The target is a PIN domain-containing protein from an unclassified Symploca, or possibly one domain of it.

Target sequence: MSNKKITAVLDACVLHPAPVRDLFMQVALQRIFRPRWTTRIHEEWIRSVLERKPHLSRERLQRTSSLMNENVIGCLVENYEYHIEKIVLPDPDDRHVVAAAIQSHSDVIVTTNLKDFPRDVLNGYGLSVQHPDEFLLMLRKAYPNEFVMAVSLQRRSLKKPPMNREEFLNTLWRSDLKRVVKSLEDEEF

Starting minibinder sequence: NDSGYTEAEKAEKLGKALKKQVKDFKKAKSEQAKEDVVDATVDYASEIGVDRAYANKKALALVQ

Here is the predicted structure of the unmutated complex.
């Protein structure tokens, strides 16, 4: 297979904040990487959102997860659970993420909780682990035009209220995507 | 612009890759084969000037 894209499992903590989730979705729609997730990962980020904002609709968040599955072909990992019992991690409740990565033949797990996925352990499974800022910056460098287009499409999709460039970049900065934001300071989008 | 390839040569390579993925999809009809077709379609479309997000949407509809 020529031109194989990087395959990455996105942990629930990456999908929890809407600005980060939306950016990853726009980048995925450029087809410059292959995201992977599970129904359990969806359930985890949705539960986390509702714990912080209990006034939001579970039905609407579940619709969002269904649209993510529908718009990104190949993203939903199934039949991974039998790997779980053989995986050893500091928190056994994170094993399902590694199991999904093994089942989908992924290259990397993207997570903000790097300490929960020790690099030496993941290297034993042929996996790397990256913070979302590091992962997105790598994609920006490899696919600069496509990445900037994804950023542009995300900003232009915001209508309540509309955001100018500076406001939008501040949103990403507050979401701990500081290196990505710095790399975009000279771009128009 | 590249010393190794012209735009026409890049488009030809991507078109050949797309034809291969379409052939493999017709045989297997698997989710992996669908994803490979979508990626190849978007790569080719982008090289010939079509927006990648638009191409993805159209390619996704065709393999569903």

All structures here are computed models, and every effect on binding is a prediction that no experiment has tested.

## Mutant 1: E35Q/D39S

Both substitutions remove an acid from the binder's helix 2. E35 forms salt bridges with target R31, R34 and R36, and D39 with target R31 and R34. Predicted affinity falls sharply, and the mutant has no reliable bound position. Losing both charges opposite this arginine cluster may be too much, though neither substitution can be blamed alone.

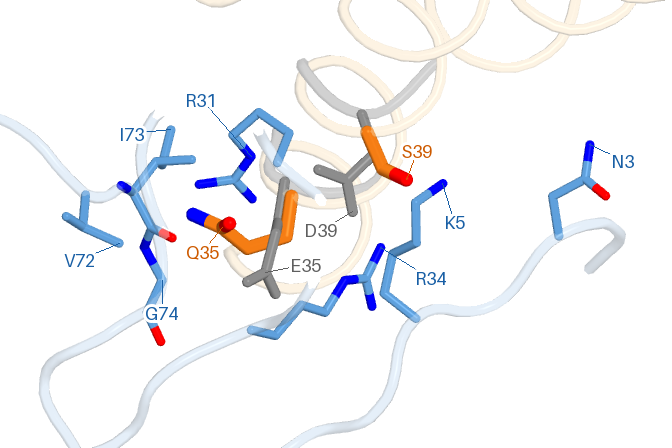
E35Q/D39S is laid onto the earlier pose near target R31, R34 and I73, with old side chains gray, new ones orange and target residues blue. In every panel, a dashed line is a polar contact in that particular model; only those that persist from model to model count as bonds in the text.

## Mutant 2: R52H/A53L

In binder helix 3, R52 hydrogen-bonds to the backbone of target Q30 and R31 and lies against Q30 and E146. A53 grazes target L29, Q30 and L153. The mutant ranks far lower, again without a dependable pose. Histidine may lack arginine's reach, leucine may crowd its neighbours, or both.

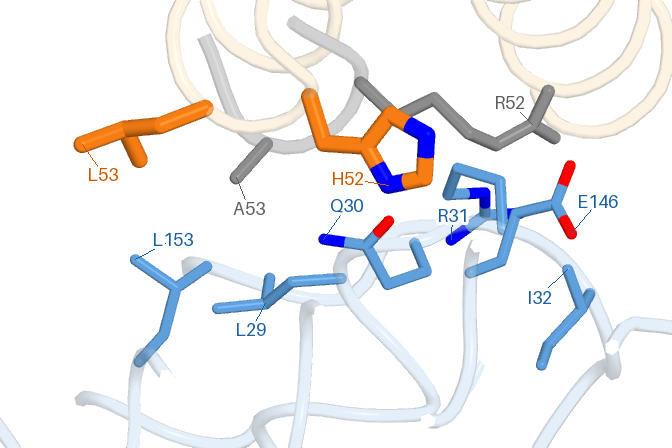
R52H/A53L is laid onto the earlier pose beside target L29, Q30, R31 and E146.

## Mutant 3: Q21T/E31K

Binder Q21, in helix 1, has no lasting target contact, while E31, in helix 2, brushes target I73. Predicted affinity rises, and both substitutions are carried forward. T21 stays clear of the target, K31 lightly meets target L76, and binder F25 replaces binder K34 against I73. That aromatic contact may help, but the credit cannot be divided between the substitutions.

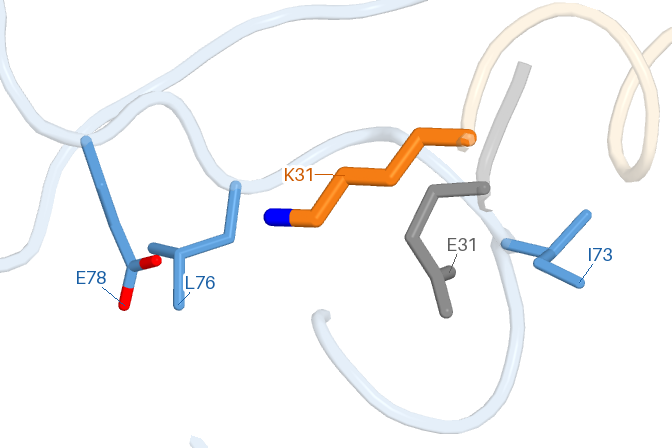
E31K is shown with target I73, L76 and E78.

## Mutant 4: K34L/R52S

Binder K34 now only skims target I73. R52 bonds to the target's Q30 backbone and forms a salt bridge with E146. This mutant is a poorer predicted binder. L34 rests on I73 while binder F25 loses it, and S52 keeps only its contact with Q30. The lost polar bonds, the exchange at I73, or both could be responsible.

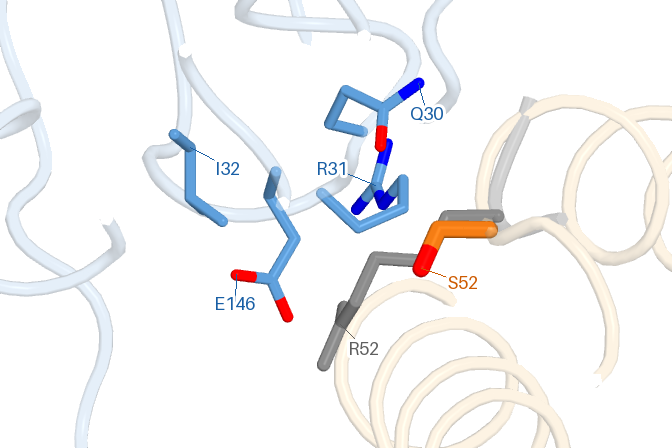
R52S is shown beside target Q30, R31 and E146.

## Mutant 5: R52K

This substitution keeps the positive charge of binder R52, which touches target Q30 and E146. The modelled interface deteriorates markedly. Lysine retains both contacts and the E146 salt bridge, but loses the hydrogen bond to the Q30 backbone. Arginine's broad, hydrogen-donating tip therefore seems to matter beyond its charge, although the contacts do not explain why this drop exceeds that of K34L/R52S.

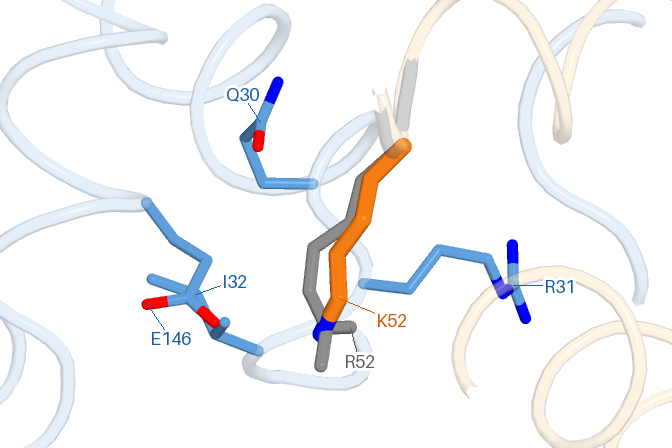
R52K is shown beside target Q30, R31 and E146.

## Mutant 6: D51E

Binder D51, in the loop before helix 3, is at the edge of contact with target Q30 and M149. Predicted affinity is higher, and E51 joins the best design so far. It hydrogen-bonds to Q30 and lies against M149, while binder V38 lets go of target R31. One extra methylene probably supplies the reach that aspartate lacks.

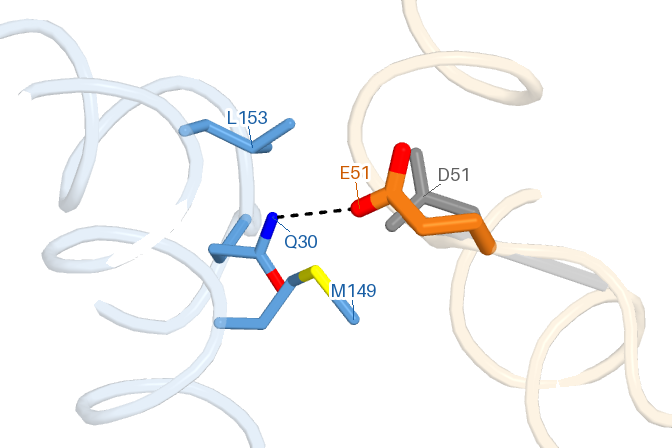
D51E is shown with target Q30, M149 and L153.

## Mutant 7: D36E/E51Y

Binder D36, in helix 2, pairs with target R34, and E51 engages target Q30 and M149. The mutant ranks lower. E36 hardly reaches R34, and Y51 keeps the M149 contact without the Q30 hydrogen bond. Binder V38 and N56 also switch partners. Each substitution gives up a polar interaction, so either could account for the decline.

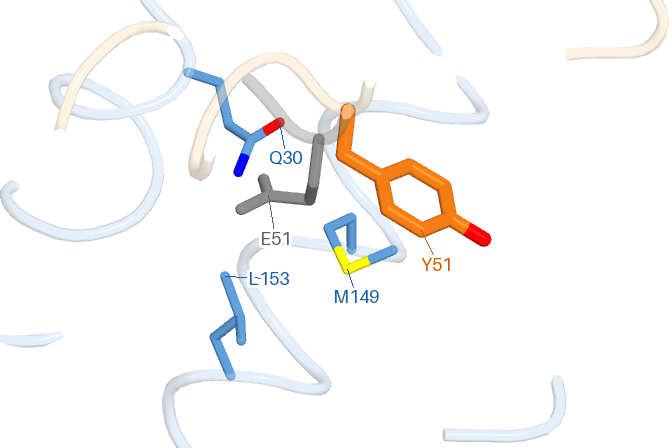
E51Y is shown with target Q30, M149 and L153.

## Mutant 8: D39Y

Binder D39 makes salt bridges with target R31 and R34. With tyrosine there, predicted affinity is about the same, and D39 stays. The ring spreads across target N3, K5, R31, F33 and R34, and Y39 hydrogen-bonds to the F33 backbone. Broader contact apparently makes up for the lost charge pairing.

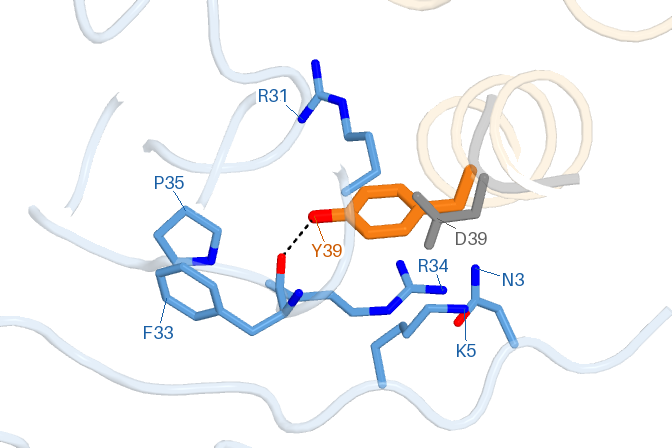
D39Y is shown among target N3, K5, R31, F33 and R34.

## Mutant 9: Q32N/A53P

Binder Q32, in helix 2, just reaches target R34, and A53 sits against target L29. Predicted affinity falls. N32 grazes R34 and R36, and P53 touches L29 and Q30, but binder E51 loses both Q30 and M149. Proline's rigid backbone may reposition the nearby loop, though its effect is not isolated from Q32N.

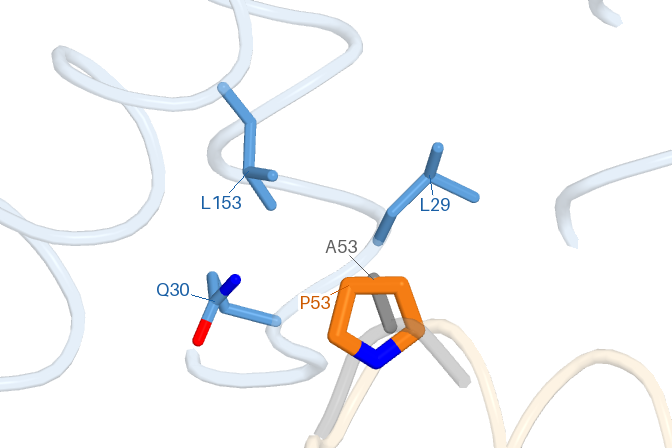
A53P is shown beside target L29, Q30 and L153.

## Mutant 10: F25W

Binder F25 makes a hydrophobic contact from helix 1 to target I73. The mutant is a much poorer predicted binder, and its placement on the target becomes uncertain. Tryptophan's larger ring may not fit between the binder's helices and I73.

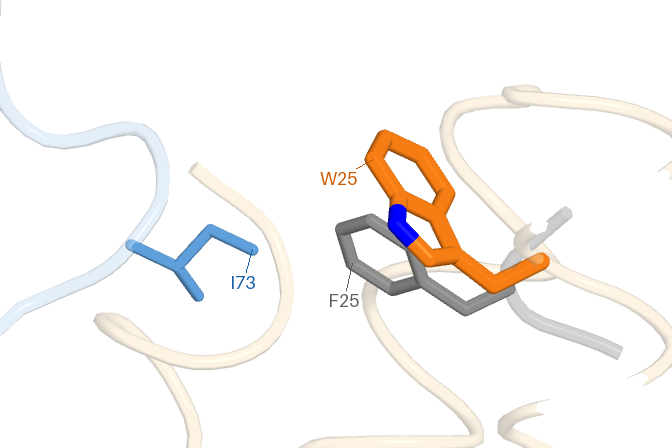
F25W is laid onto the earlier pose next to target I73.

## Mutant 11: N56Y

Binder N56, in helix 3, touches target R31 and hydrogen-bonds to the N71 backbone. The modelled interface improves, and Y56 is kept. It contacts target L29, R31 and I73 and bonds to the backbone of both N71 and I73. Tyrosine likely suits this spot because its ring covers greasy surface while its hydroxyl can satisfy backbone groups. Binder R52 trades its E146 salt bridge for a bond to the target's R31 backbone, and binder L60 leaves I73.

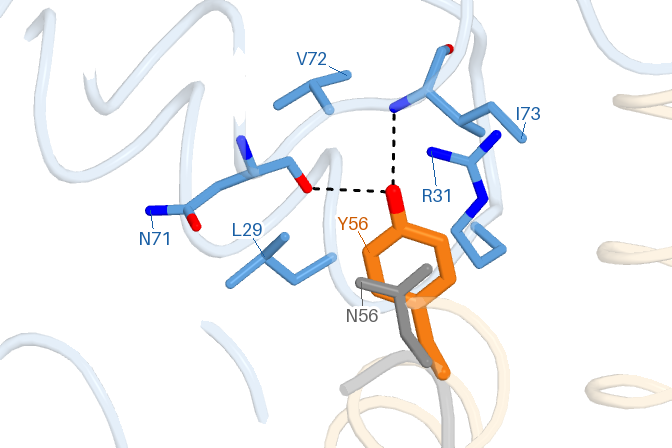
N56Y is shown among target L29, R31, N71 and I73.

## Mutant 12: Q64K

Q64, the binder's last residue, hydrogen-bonds to the backbone of target E70. The ranking hardly moves, so Q64 remains. Lysine only brushes E70 and forms no salt bridge despite the opposite charge, suggesting that this terminal contact contributes little.

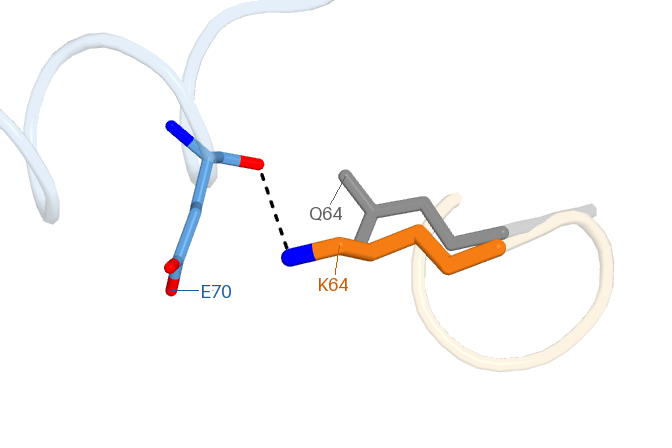
Q64K is shown next to target E70.

## Mutant 13: E47Y

Binder E47, late in helix 2, has no persistent target partner. Predicted affinity is much lower with tyrosine. Y47 has no partner either, yet binder F25, K31 and A53 lose their contacts with target I73, L76 and L29, respectively, while others form, including binder K31 with target E78. The binder seems to shift, for reasons the contacts do not reveal.

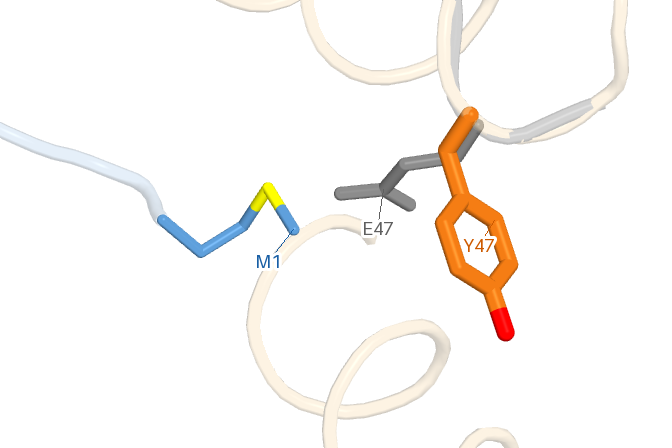
E47Y is shown with target M1.

## Mutant 14: K31S

In the best design so far, binder K31 hydrogen-bonds to the backbone of target L76. Predicted affinity is essentially unchanged, and lysine is retained. Serine loses the bond and only skims target G74, so that bond appears dispensable.

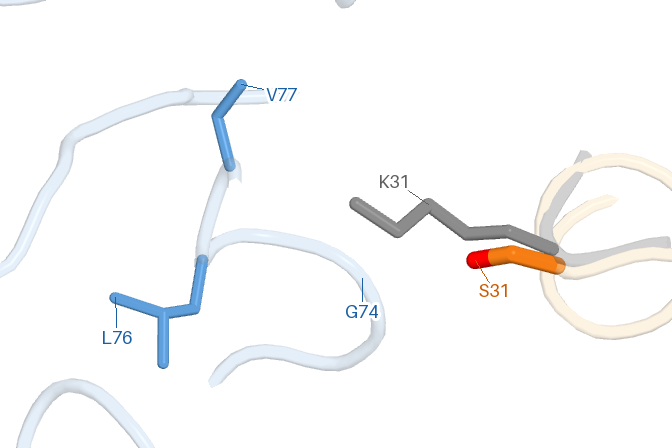
K31S is shown near target G74, L76 and V77.

## Mutant 15: E35L

Binder E35 forms salt bridges with target R34 and R36 and lies against R34, I73 and G74. The mutant ranks about level and is not adopted. Leucine still contacts R34 and I73, a backbone hydrogen bond links it to R34, and binder L60 regains I73. These interactions plausibly offset the missing salt bridges.

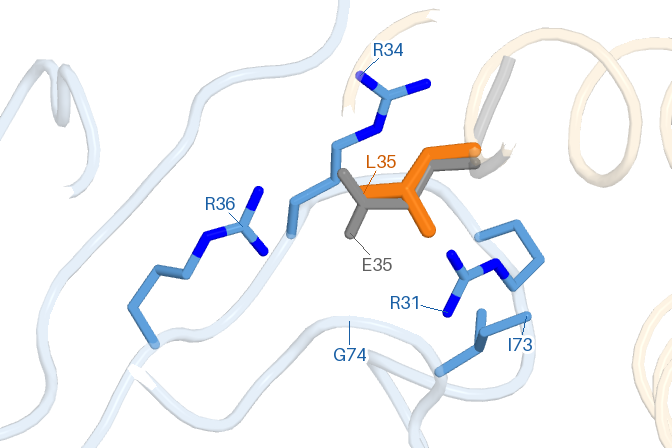
E35L is shown among target R34, R36, I73 and G74.

## Mutant 16: D43A

Binder D43, in helix 2, forms a salt bridge with target K5. Predicted affinity drops steeply. Alanine makes no lasting contact, and binder F25, R52 and A53 lose their holds on target I73, the R31 backbone and L29, respectively. New contacts elsewhere do not compensate, suggesting that the K5 pairing helps position the whole binder.

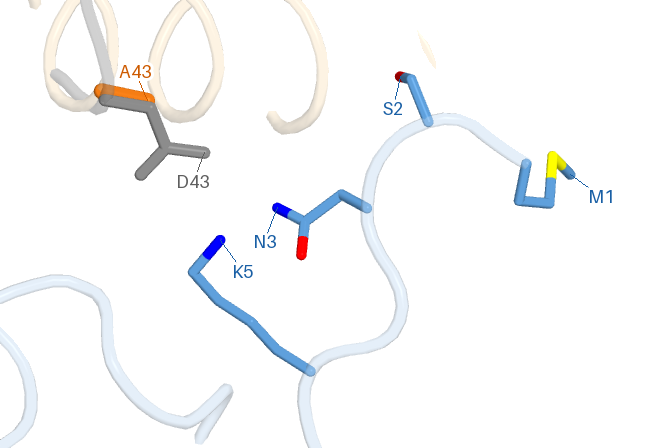
D43A is shown near target S2, N3 and K5.

## Mutant 17: K31H/D39P

Binder K31 bonds to the target's L76 backbone, and D39 pairs with target R31 and R34. The modelled interface deteriorates severely, leaving no trustworthy pose. Each position has tolerated another residue, so suspicion falls on proline, which lacks the backbone NH that helix 2 needs. A contribution from histidine cannot be excluded.

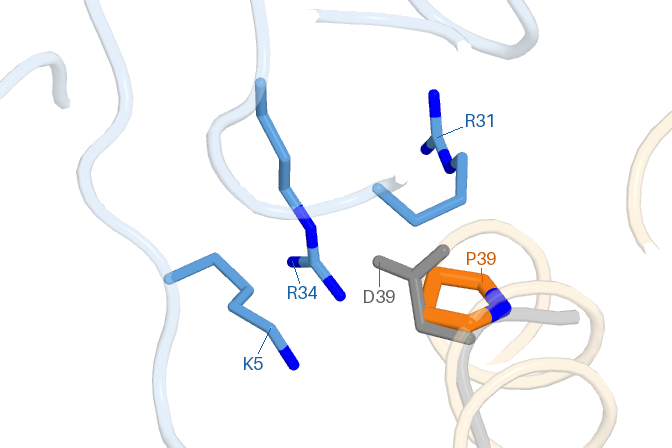
D39P is laid onto the earlier pose beside target K5, R31 and R34.

## The final design

Mutant 11 is the best overall, carrying Q21T/E31K/D51E/N56Y. It ranks far above the starting design and has a confidently modelled interface.

Final sequence: NDSGYTEAEKAEKLGKALKKTVKDFKKAKSKQAKEDVVDATVDYASEIGVERAYAYKKALALVQ

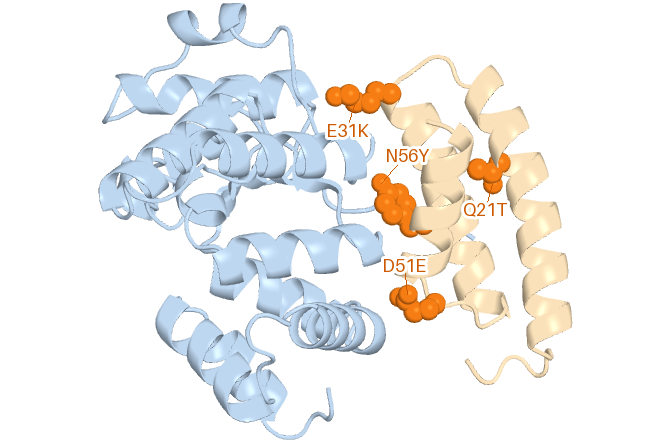
The final complex has the target in pale blue, the binder in pale orange and the changed side chains as orange spheres.

## What this target wants

The predictions favor an acidic face on binder helix 2, with E35, D36, D39 and D43 opposite target K5, R31, R34 and R36. D43 appears especially important. Leucine at 35 and tyrosine at 39 are each tolerated singly, probably because they replace charge pairing with other contacts.

Around target L29 and I73, the models prefer phenylalanine at binder position 25 and tyrosine at 56. Near target Q30, they favor glutamate at binder position 51 and arginine at 52, both able to reach hydrogen-bond partners. Binder positions 31 and 64 look more forgiving.

The predictions argue against lysine at 52, tryptophan at 25, alanine at 43 and tyrosine at 47, even though that last position has no steady target contact. Proline at 39 or 53, and small or neutral polar residues at both 35 and 39, also look risky, though that evidence comes only from paired substitutions.